# Side-chain replacements in a minibinder against a histidine phosphatase family protein

The target was a histidine phosphatase family protein from Gammaproteobacteria.

Target sequence: MSEIKLIFIRHGEAENAWGHHADPGLSEKGLSQAKNLINHKNLSNLEDYCFISSPKSRAKETAIPLARKFKKNIVYDETFIEIPSVNVPLNKKQSWLKKILSTKKDALPKNIKSWSDEIMNKLININNHSVIFTHFMVMNSVVSNLSESETLLCFYPDYTSILEIVISDKKIKSFSLEDGKKTYINL

Starting minibinder sequence: MTGISGRADSGERITLTDLDTGRTYVFTLDPDDPESVAAFRRARRMPVRDLLRAFAAGFFARFVRRVQ

Structure prediction before any mutation:
């Protein structure tokens, strides 16, 4: 097999806004979004795919309906957790995010650069077709790297939208994405 | 798939395809042309959809080739 496909899926809508709860699960709408993945035309042939998820509740819960359809176990990988904000108080997380998104990549804090580098290193070492349930800024970090953007923010993936990348010979060749509306960013 | 596709090109090219129309746009950096360098740097700061719209509207016309 000369090409490997990685399909990133943004988690469904969370019960709480990012920065108001440490690890919210899916809202009722988010659960419906996760169930709708079962009928997604671009997700119909996943029999040979590994299923990987961020360990955050909203990503886990998004993965479950599709994983059950294909009778797959889900592998949890902390590499795909949302942009690190450990030392930022909950009530400051949104203003912190605005600052991060307005900062050029080469001026970002080292822990954010390391987080982005670890994602990219993980991807080139994946040896099987995989679907990866993850977060808004993880998907942006991947596209930002592949397009050699000066900023992390490259697109606005909707809940349960898809980013696909193609890998050949441990090199990423291309990406395809579903872009959403420019709105308030809820991680 | 609908949306936008791109290549993982070197730091000298940007390739975007509008998956709804099938039209592909290629911006090739001319490192010896200061106007090309400035425009390319500006393009690399844009969100992908904004950049695709700018290509389609002819915003970088001197530097962008429409392939199909």

All structures and outcomes described here are computed predictions, plausible but not verified by measurement.

## Around target residues Leu146 to Glu150

The replacement Arg41→Gln, in the binder's first helix, ranked far worse than the starting design. Arg41 had made only marginal contact with target Glu150, and the mutant could not be placed reliably on the target. Glutamine is polar but uncharged, so a lost attraction to the acidic Glu150 may have contributed, although so slight a contact did not explain the size of the effect.

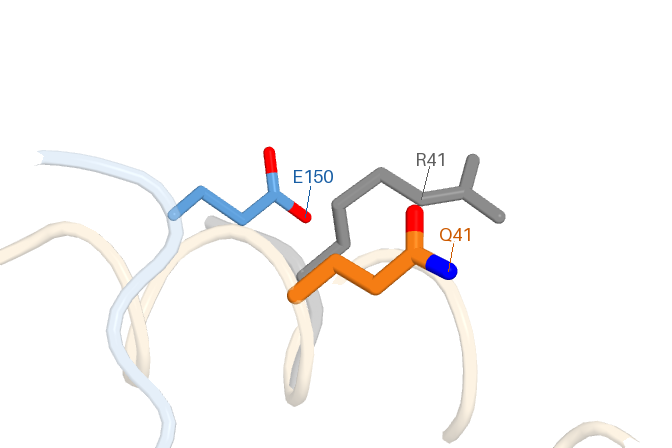
Arg41→Gln is shown near target Glu150, with the mutant laid onto the earlier design's pose, the old side chain in gray, the new one in orange and the target residue in blue. Only one of the repeated predictions is pictured each time, with dashes for its possible hydrogen bonds; the text goes by what most predictions agree on, which may be fewer bonds.

Asp9→Glu, in the binder's first strand, was predicted to be damaging. The aspartate had grazed target Leu146 and Glu148, whereas the mutant adopted a different pose in which the glutamate only brushed target Asp158. The replacement kept the negative charge and added one methylene group, and the light contacts gave no clear reason for the rearrangement.

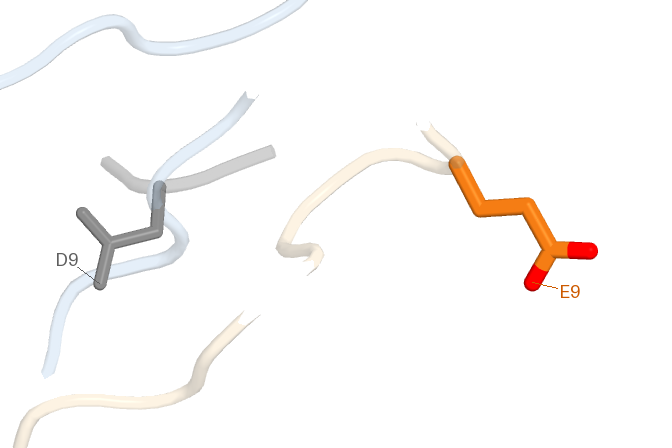
Asp9→Glu is shown with the old binder laid onto the new pose and no target residue close enough to be drawn.

Predicted binding was much weaker with Arg44→Gly. In the starting design, this first-helix arginine lay against target Glu148 and hydrogen-bonded to its backbone, while its own backbone bonded to target Ser149 and Glu150. The mutant had no dependable binding arrangement. Glycine can in principle keep backbone bonds, but it offers no side chain for packing and tends to loosen helices, either of which could have undermined this site.

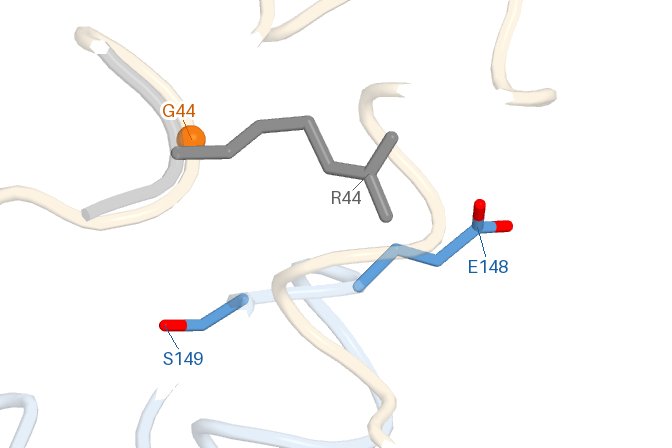
Arg44→Gly is shown with target Glu148 and Ser149, the mutant overlaid on the earlier design's pose.

The Arg41→Asn mutant ranked far below the starting design. Its position on the target was uncertain, so no new contact could be compared with the arginine's light touch on target Glu150. Asparagine removes the positive charge, as glutamine does, and is also shorter and less suited to a helix.

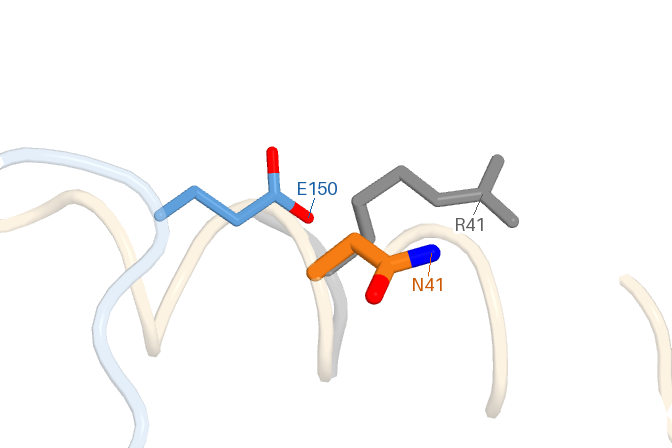
Arg41→Asn is shown near target Glu150, the mutant overlaid on the earlier design's pose.

## The binder's helices, their connecting loop and the first strand

Asp50→Trp, in the binder's second helix, was expected to reduce affinity sharply. Asp50 had no persistent contact with the target, and the mutant gave no well-defined complex, so the contacts did not explain the result. One possibility was that exchanging a small acid for a bulky aromatic group disturbed the helix carrying binder Val48 and Arg49, which engaged target Cys154 and Asp179, respectively.

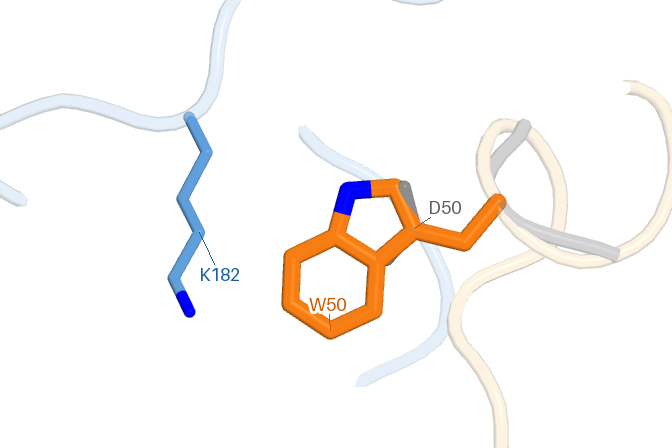
Asp50→Trp is shown with target Lys182.

In the loop between the binder's helices, Pro47→Arg was predicted to be severely damaging. The proline had only skimmed target Cys154, and no reliable placement emerged with arginine. Because proline restricts the backbone, it may have positioned the neighboring Val48 for its backbone hydrogen bond with Cys154. A flexible arginine would not provide that restraint.

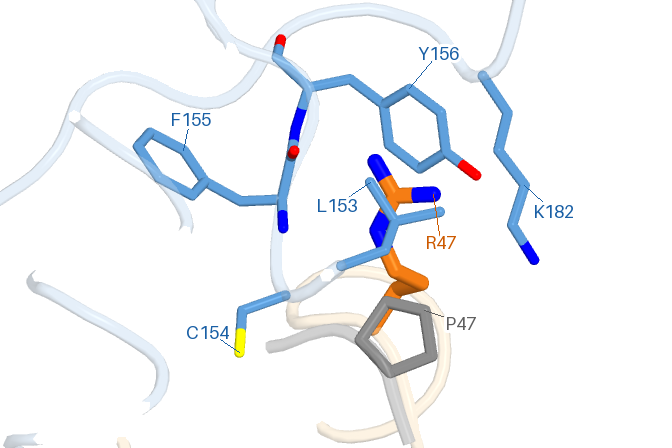
Pro47→Arg is shown on the earlier design's pose with target Leu153, Cys154, Phe155, Tyr156 and Lys182.

With Arg41→Leu, predicted binding was far weaker than for the starting design. The arginine's slight contact with target Glu150 had no identifiable successor, since the mutant's binding mode was unresolved. Leucine suits helices well, so poor helix formation was an unlikely common cause for the results at this position. Glutamine, asparagine and leucine all lack arginine's charge and reach, suggesting that one or both mattered.

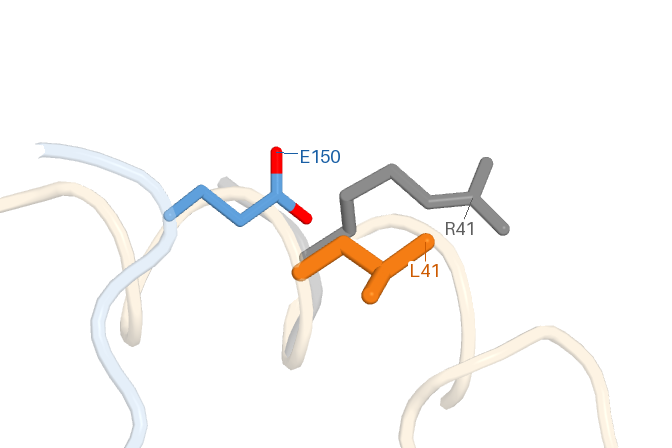
Arg41→Leu is shown near target Glu150, the mutant superimposed on the earlier design's pose.

Pro47→Trp ranked far worse than the starting design. The large ring offered more nonpolar surface than the proline that had brushed target Cys154, yet no convincing complex was obtained. The similar outcomes for tryptophan and arginine pointed to the loss of proline's shape, perhaps compounded by added bulk.

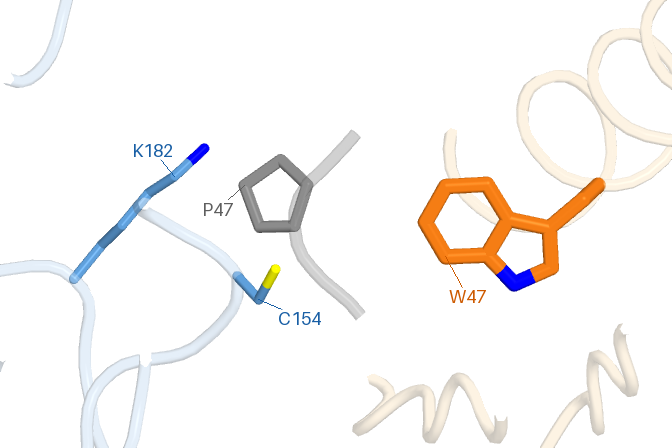
Pro47→Trp is shown on the earlier design's pose with target Cys154 and Lys182.

Arg7→Val, in the binder's first strand, was expected to reduce affinity greatly. Arg7 had made glancing contacts with target Leu146, Lys173, Ser174 and Phe175, while the valine mutant could not be positioned with any certainty. Valine generally suits strands, and these faint contacts left the large penalty unexplained.

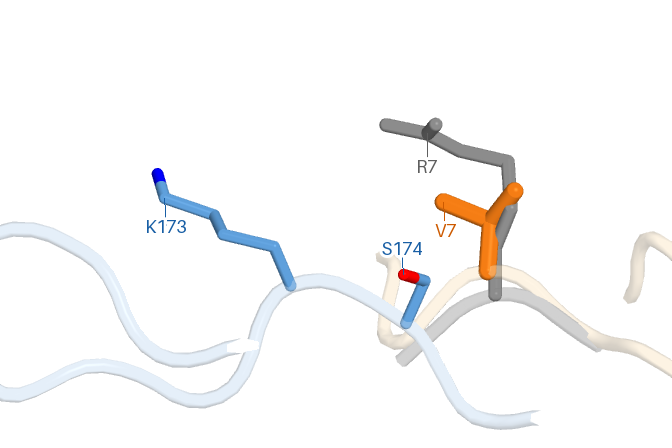
Arg7→Val is shown with target Lys173 and Ser174.

The Pro47→Asp mutant ranked worse than the starting design, which remained the best design so far. The pose shifted, and the proline's light contact with target Cys154 gave way to no lasting contact from the aspartate. Salt bridges were also lost on either side, from binder Arg45 to target Glu150 and from binder Arg49 to target Asp179. Together with the arginine and tryptophan results, this suggested that Pro47 held the flanking helices in a useful orientation.

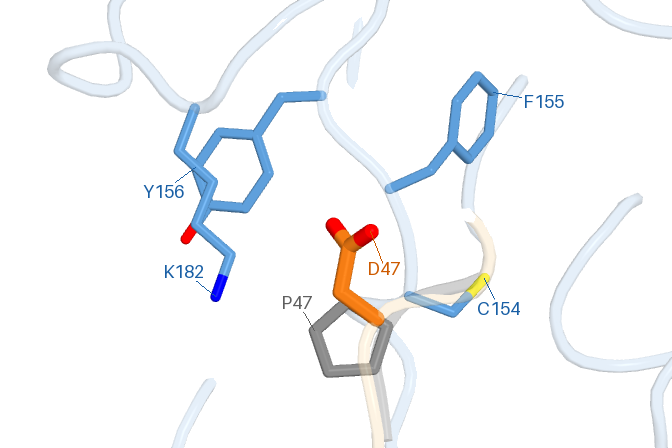
Pro47→Asp is shown with target Cys154, Phe155, Tyr156 and Lys182.

## Along the target strand from Ile172 to Asp179

Ala8→Tyr, in the binder's first strand, was predicted to be highly advantageous, and the mutant became the best design so far. Ala8 had rested against target Leu146, Ile172 and Lys173 and shared a backbone hydrogen bond with Lys173. Tyr8 instead lay against target Leu146, Ser147 and Phe175. Elsewhere, binder Arg7 gained packing with target Ser174, binder Leu16 met Phe175, and binder Arg44 formed a hydrogen bond to the Ser147 backbone. The aromatic ring probably covered the nonpolar surface of Leu146 and Phe175 more fully than a methyl group could.

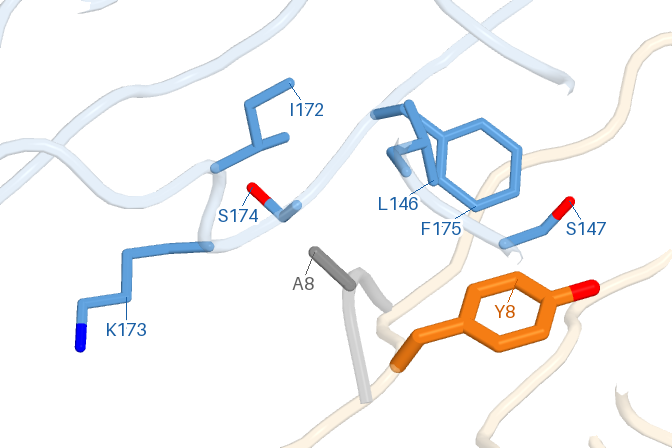
Ala8→Tyr is shown with target Leu146, Ser147, Ile172, Lys173, Ser174 and Phe175.

Adding Ser10→Ile to the Tyr8 design made predicted binding stronger, and both replacements were carried forward as the best design so far. Ser10, in the loop after the binder's first strand, had made no consistent contact. Ile10 nestled against target Ile172, Lys173 and Phe175 and formed a backbone hydrogen bond with Lys173. Its branched hydrocarbon side chain likely suited these nonpolar residues and the aliphatic part of the lysine better than a small hydroxyl group did.

The pose also shifted. Binder Ile4 exchanged its backbone bond with target Leu177 for one with Asp179 and gained packing against Asp179 and Lys181. Binder Met1 lost its contact with target Glu178, and binder Thr2 lost its backbone bond with Asp179. In effect, the binder strand slid by two residues along its partner, so the gain may have reflected the new pairing as well as the isoleucine's own contacts.

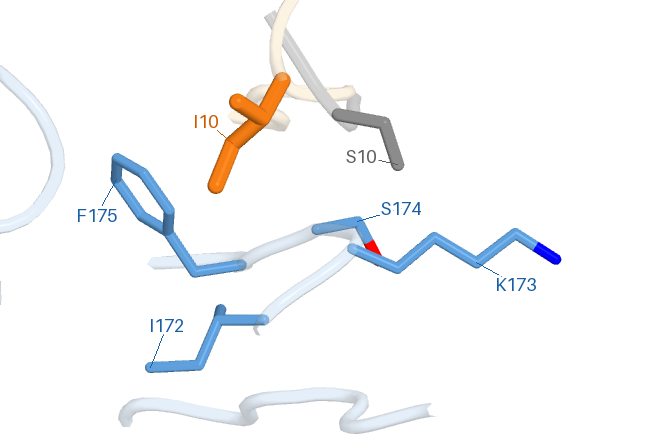
Ser10→Ile is shown with target Ile172, Lys173, Ser174 and Phe175, the old binder laid onto the new pose.

Gly6→Ala was predicted to be tolerated, ranking about level with the best design so far, and was not kept. Both residues formed a backbone hydrogen bond with target Leu177. The added methyl group also pressed against Leu177, but binder Tyr8 lost its contact with that leucine, so one packing interaction may simply have replaced another.

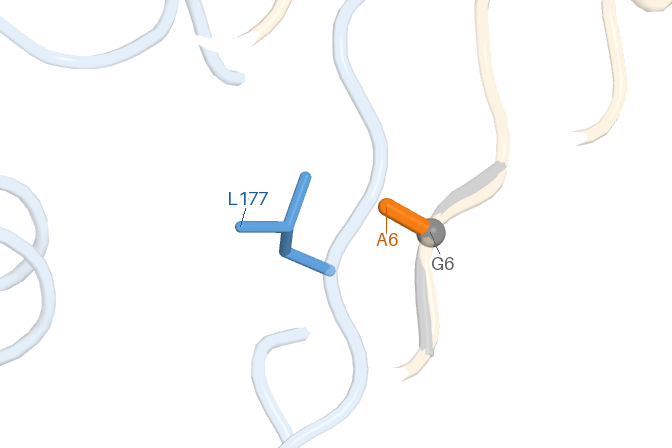
Gly6→Ala is shown with target Leu177.

Near the binder's amino terminus, Thr2→Ile left predicted binding essentially unchanged and was not retained. Thr2 had lightly touched target Gly180 and Lys181, whereas Ile2 settled against target Glu178. Binder Met1 gained packing with Lys181 and a hydrogen bond from its backbone to target Asp158, and binder Gly3 paired with the backbone of target Asp179. However, Lys181 lost its packing with binder Ile4 and Asp20 and its salt bridge with binder Asp18. These gains and losses appeared to cancel.

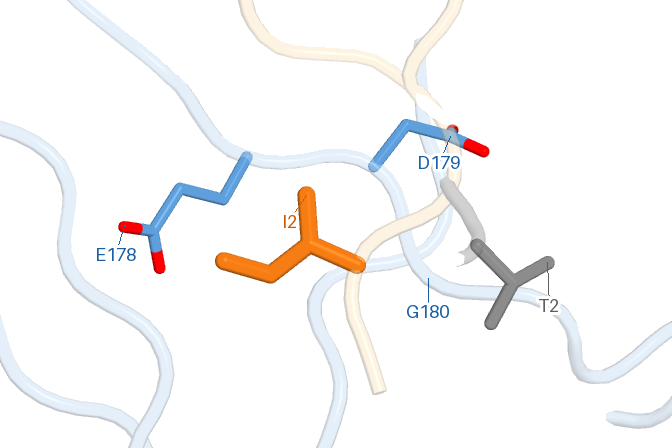
Thr2→Ile is shown with target Glu178, Asp179 and Gly180, the old binder laid onto the new pose.

## The helix contacts and an outlying binder loop

Phe59→Val ranked about the same as the best design so far and was not adopted. Neither residue at this binder loop position made sustained contact with the target, consistent with a site where a smaller nonpolar side chain mattered little to the interface.

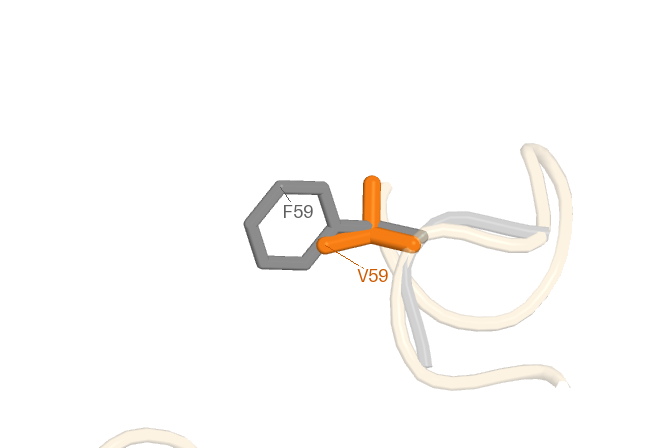
Phe59→Val is shown with no target residue near enough to be drawn.

Arg44→Met was expected to have little effect on affinity, and the arginine stayed. In the best design so far, binder Arg44 hydrogen-bonded to the backbone of target Leu146 and lay along Ser147 and Glu148. Methionine kept only the packing with Ser147. A long, helix-compatible side chain therefore seemed more important here than positive charge. This also fitted the heavy penalty for glycine, although that mutant had been made from the starting design.

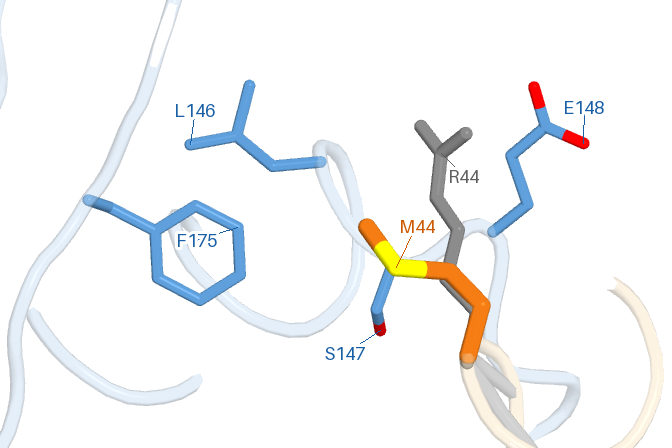
Arg44→Met is shown with target Leu146, Ser147, Glu148 and Phe175.

In the binder's second helix, Val48→Leu was predicted to be tolerated without advantage, so valine was retained. Both residues formed a backbone hydrogen bond with target Cys154 and sat against target Phe155 and Leu177. This nonpolar patch apparently accommodated either aliphatic side chain.

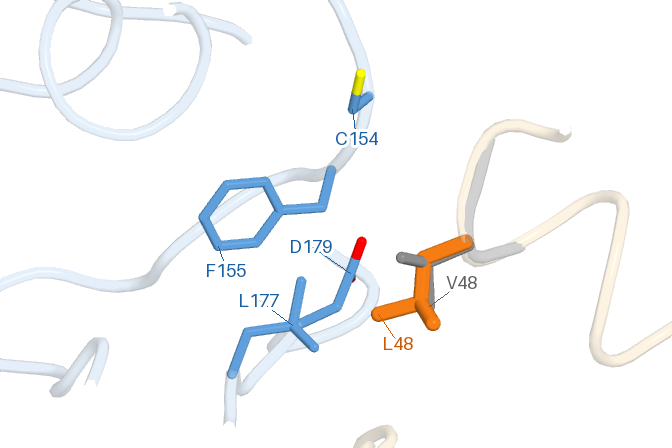
Val48→Leu is shown with target Cys154, Phe155, Leu177 and Asp179.

## The interface as a whole

The best design overall carried Ala8→Tyr + Ser10→Ile and ranked far better than the starting design, with a confidently predicted interface.

Final sequence: MTGISGRYDIGERITLTDLDTGRTYVFTLDPDDPESVAAFRRARRMPVRDLLRAFAAGFFARFVRRVQ

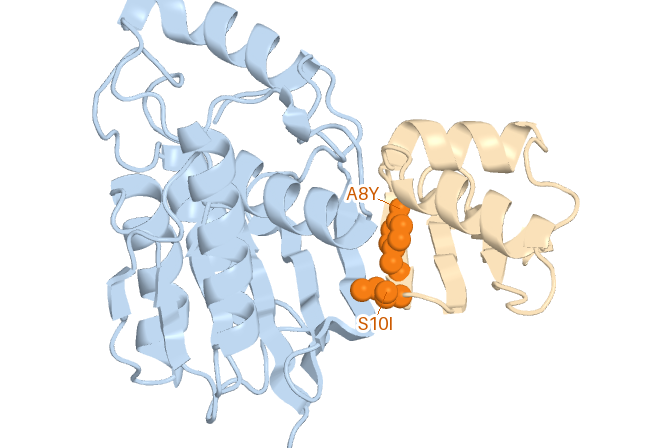
The whole final complex is shown with the target in pale blue, the binder in pale orange and the side chains from Ala8→Tyr + Ser10→Ile as orange spheres.

The predictions favored a binder that paired with the target strand, with backbone hydrogen bonds from binder Ile4, Gly6, Tyr8 and Ile10 to target Asp179, Leu177, Phe175 and Lys173, respectively. Larger side chains with nonpolar surface were preferred at positions 8 and 10. In the final pose, the tyrosine ring covered target Phe175 and Leu177, and the branched isoleucine covered Ile172, Lys173 and Phe175. Either glycine or alanine served at position 6.

In the helices, the predictions favored a long side chain at binder position 44, against target Ser147, and an aliphatic one at position 48, against target Phe155 and Leu177. Complementary charges surrounded this packing. Binder Arg45 and Arg49 formed salt bridges with target Glu150 and Asp179, and binder Asp18 and Asp20 with target Lys181, although none of these binder residues was tested by replacement.

The changes to avoid, all assessed in the starting design, were replacing binder Pro47, exchanging Arg41 for a shorter neutral residue, and introducing glycine at position 44, valine at 7, glutamate at 9 or tryptophan at 50. Most of these sites had little direct contact with the target, so the predictions favored preserving such supporting residues while adding nonpolar packing along the paired strand.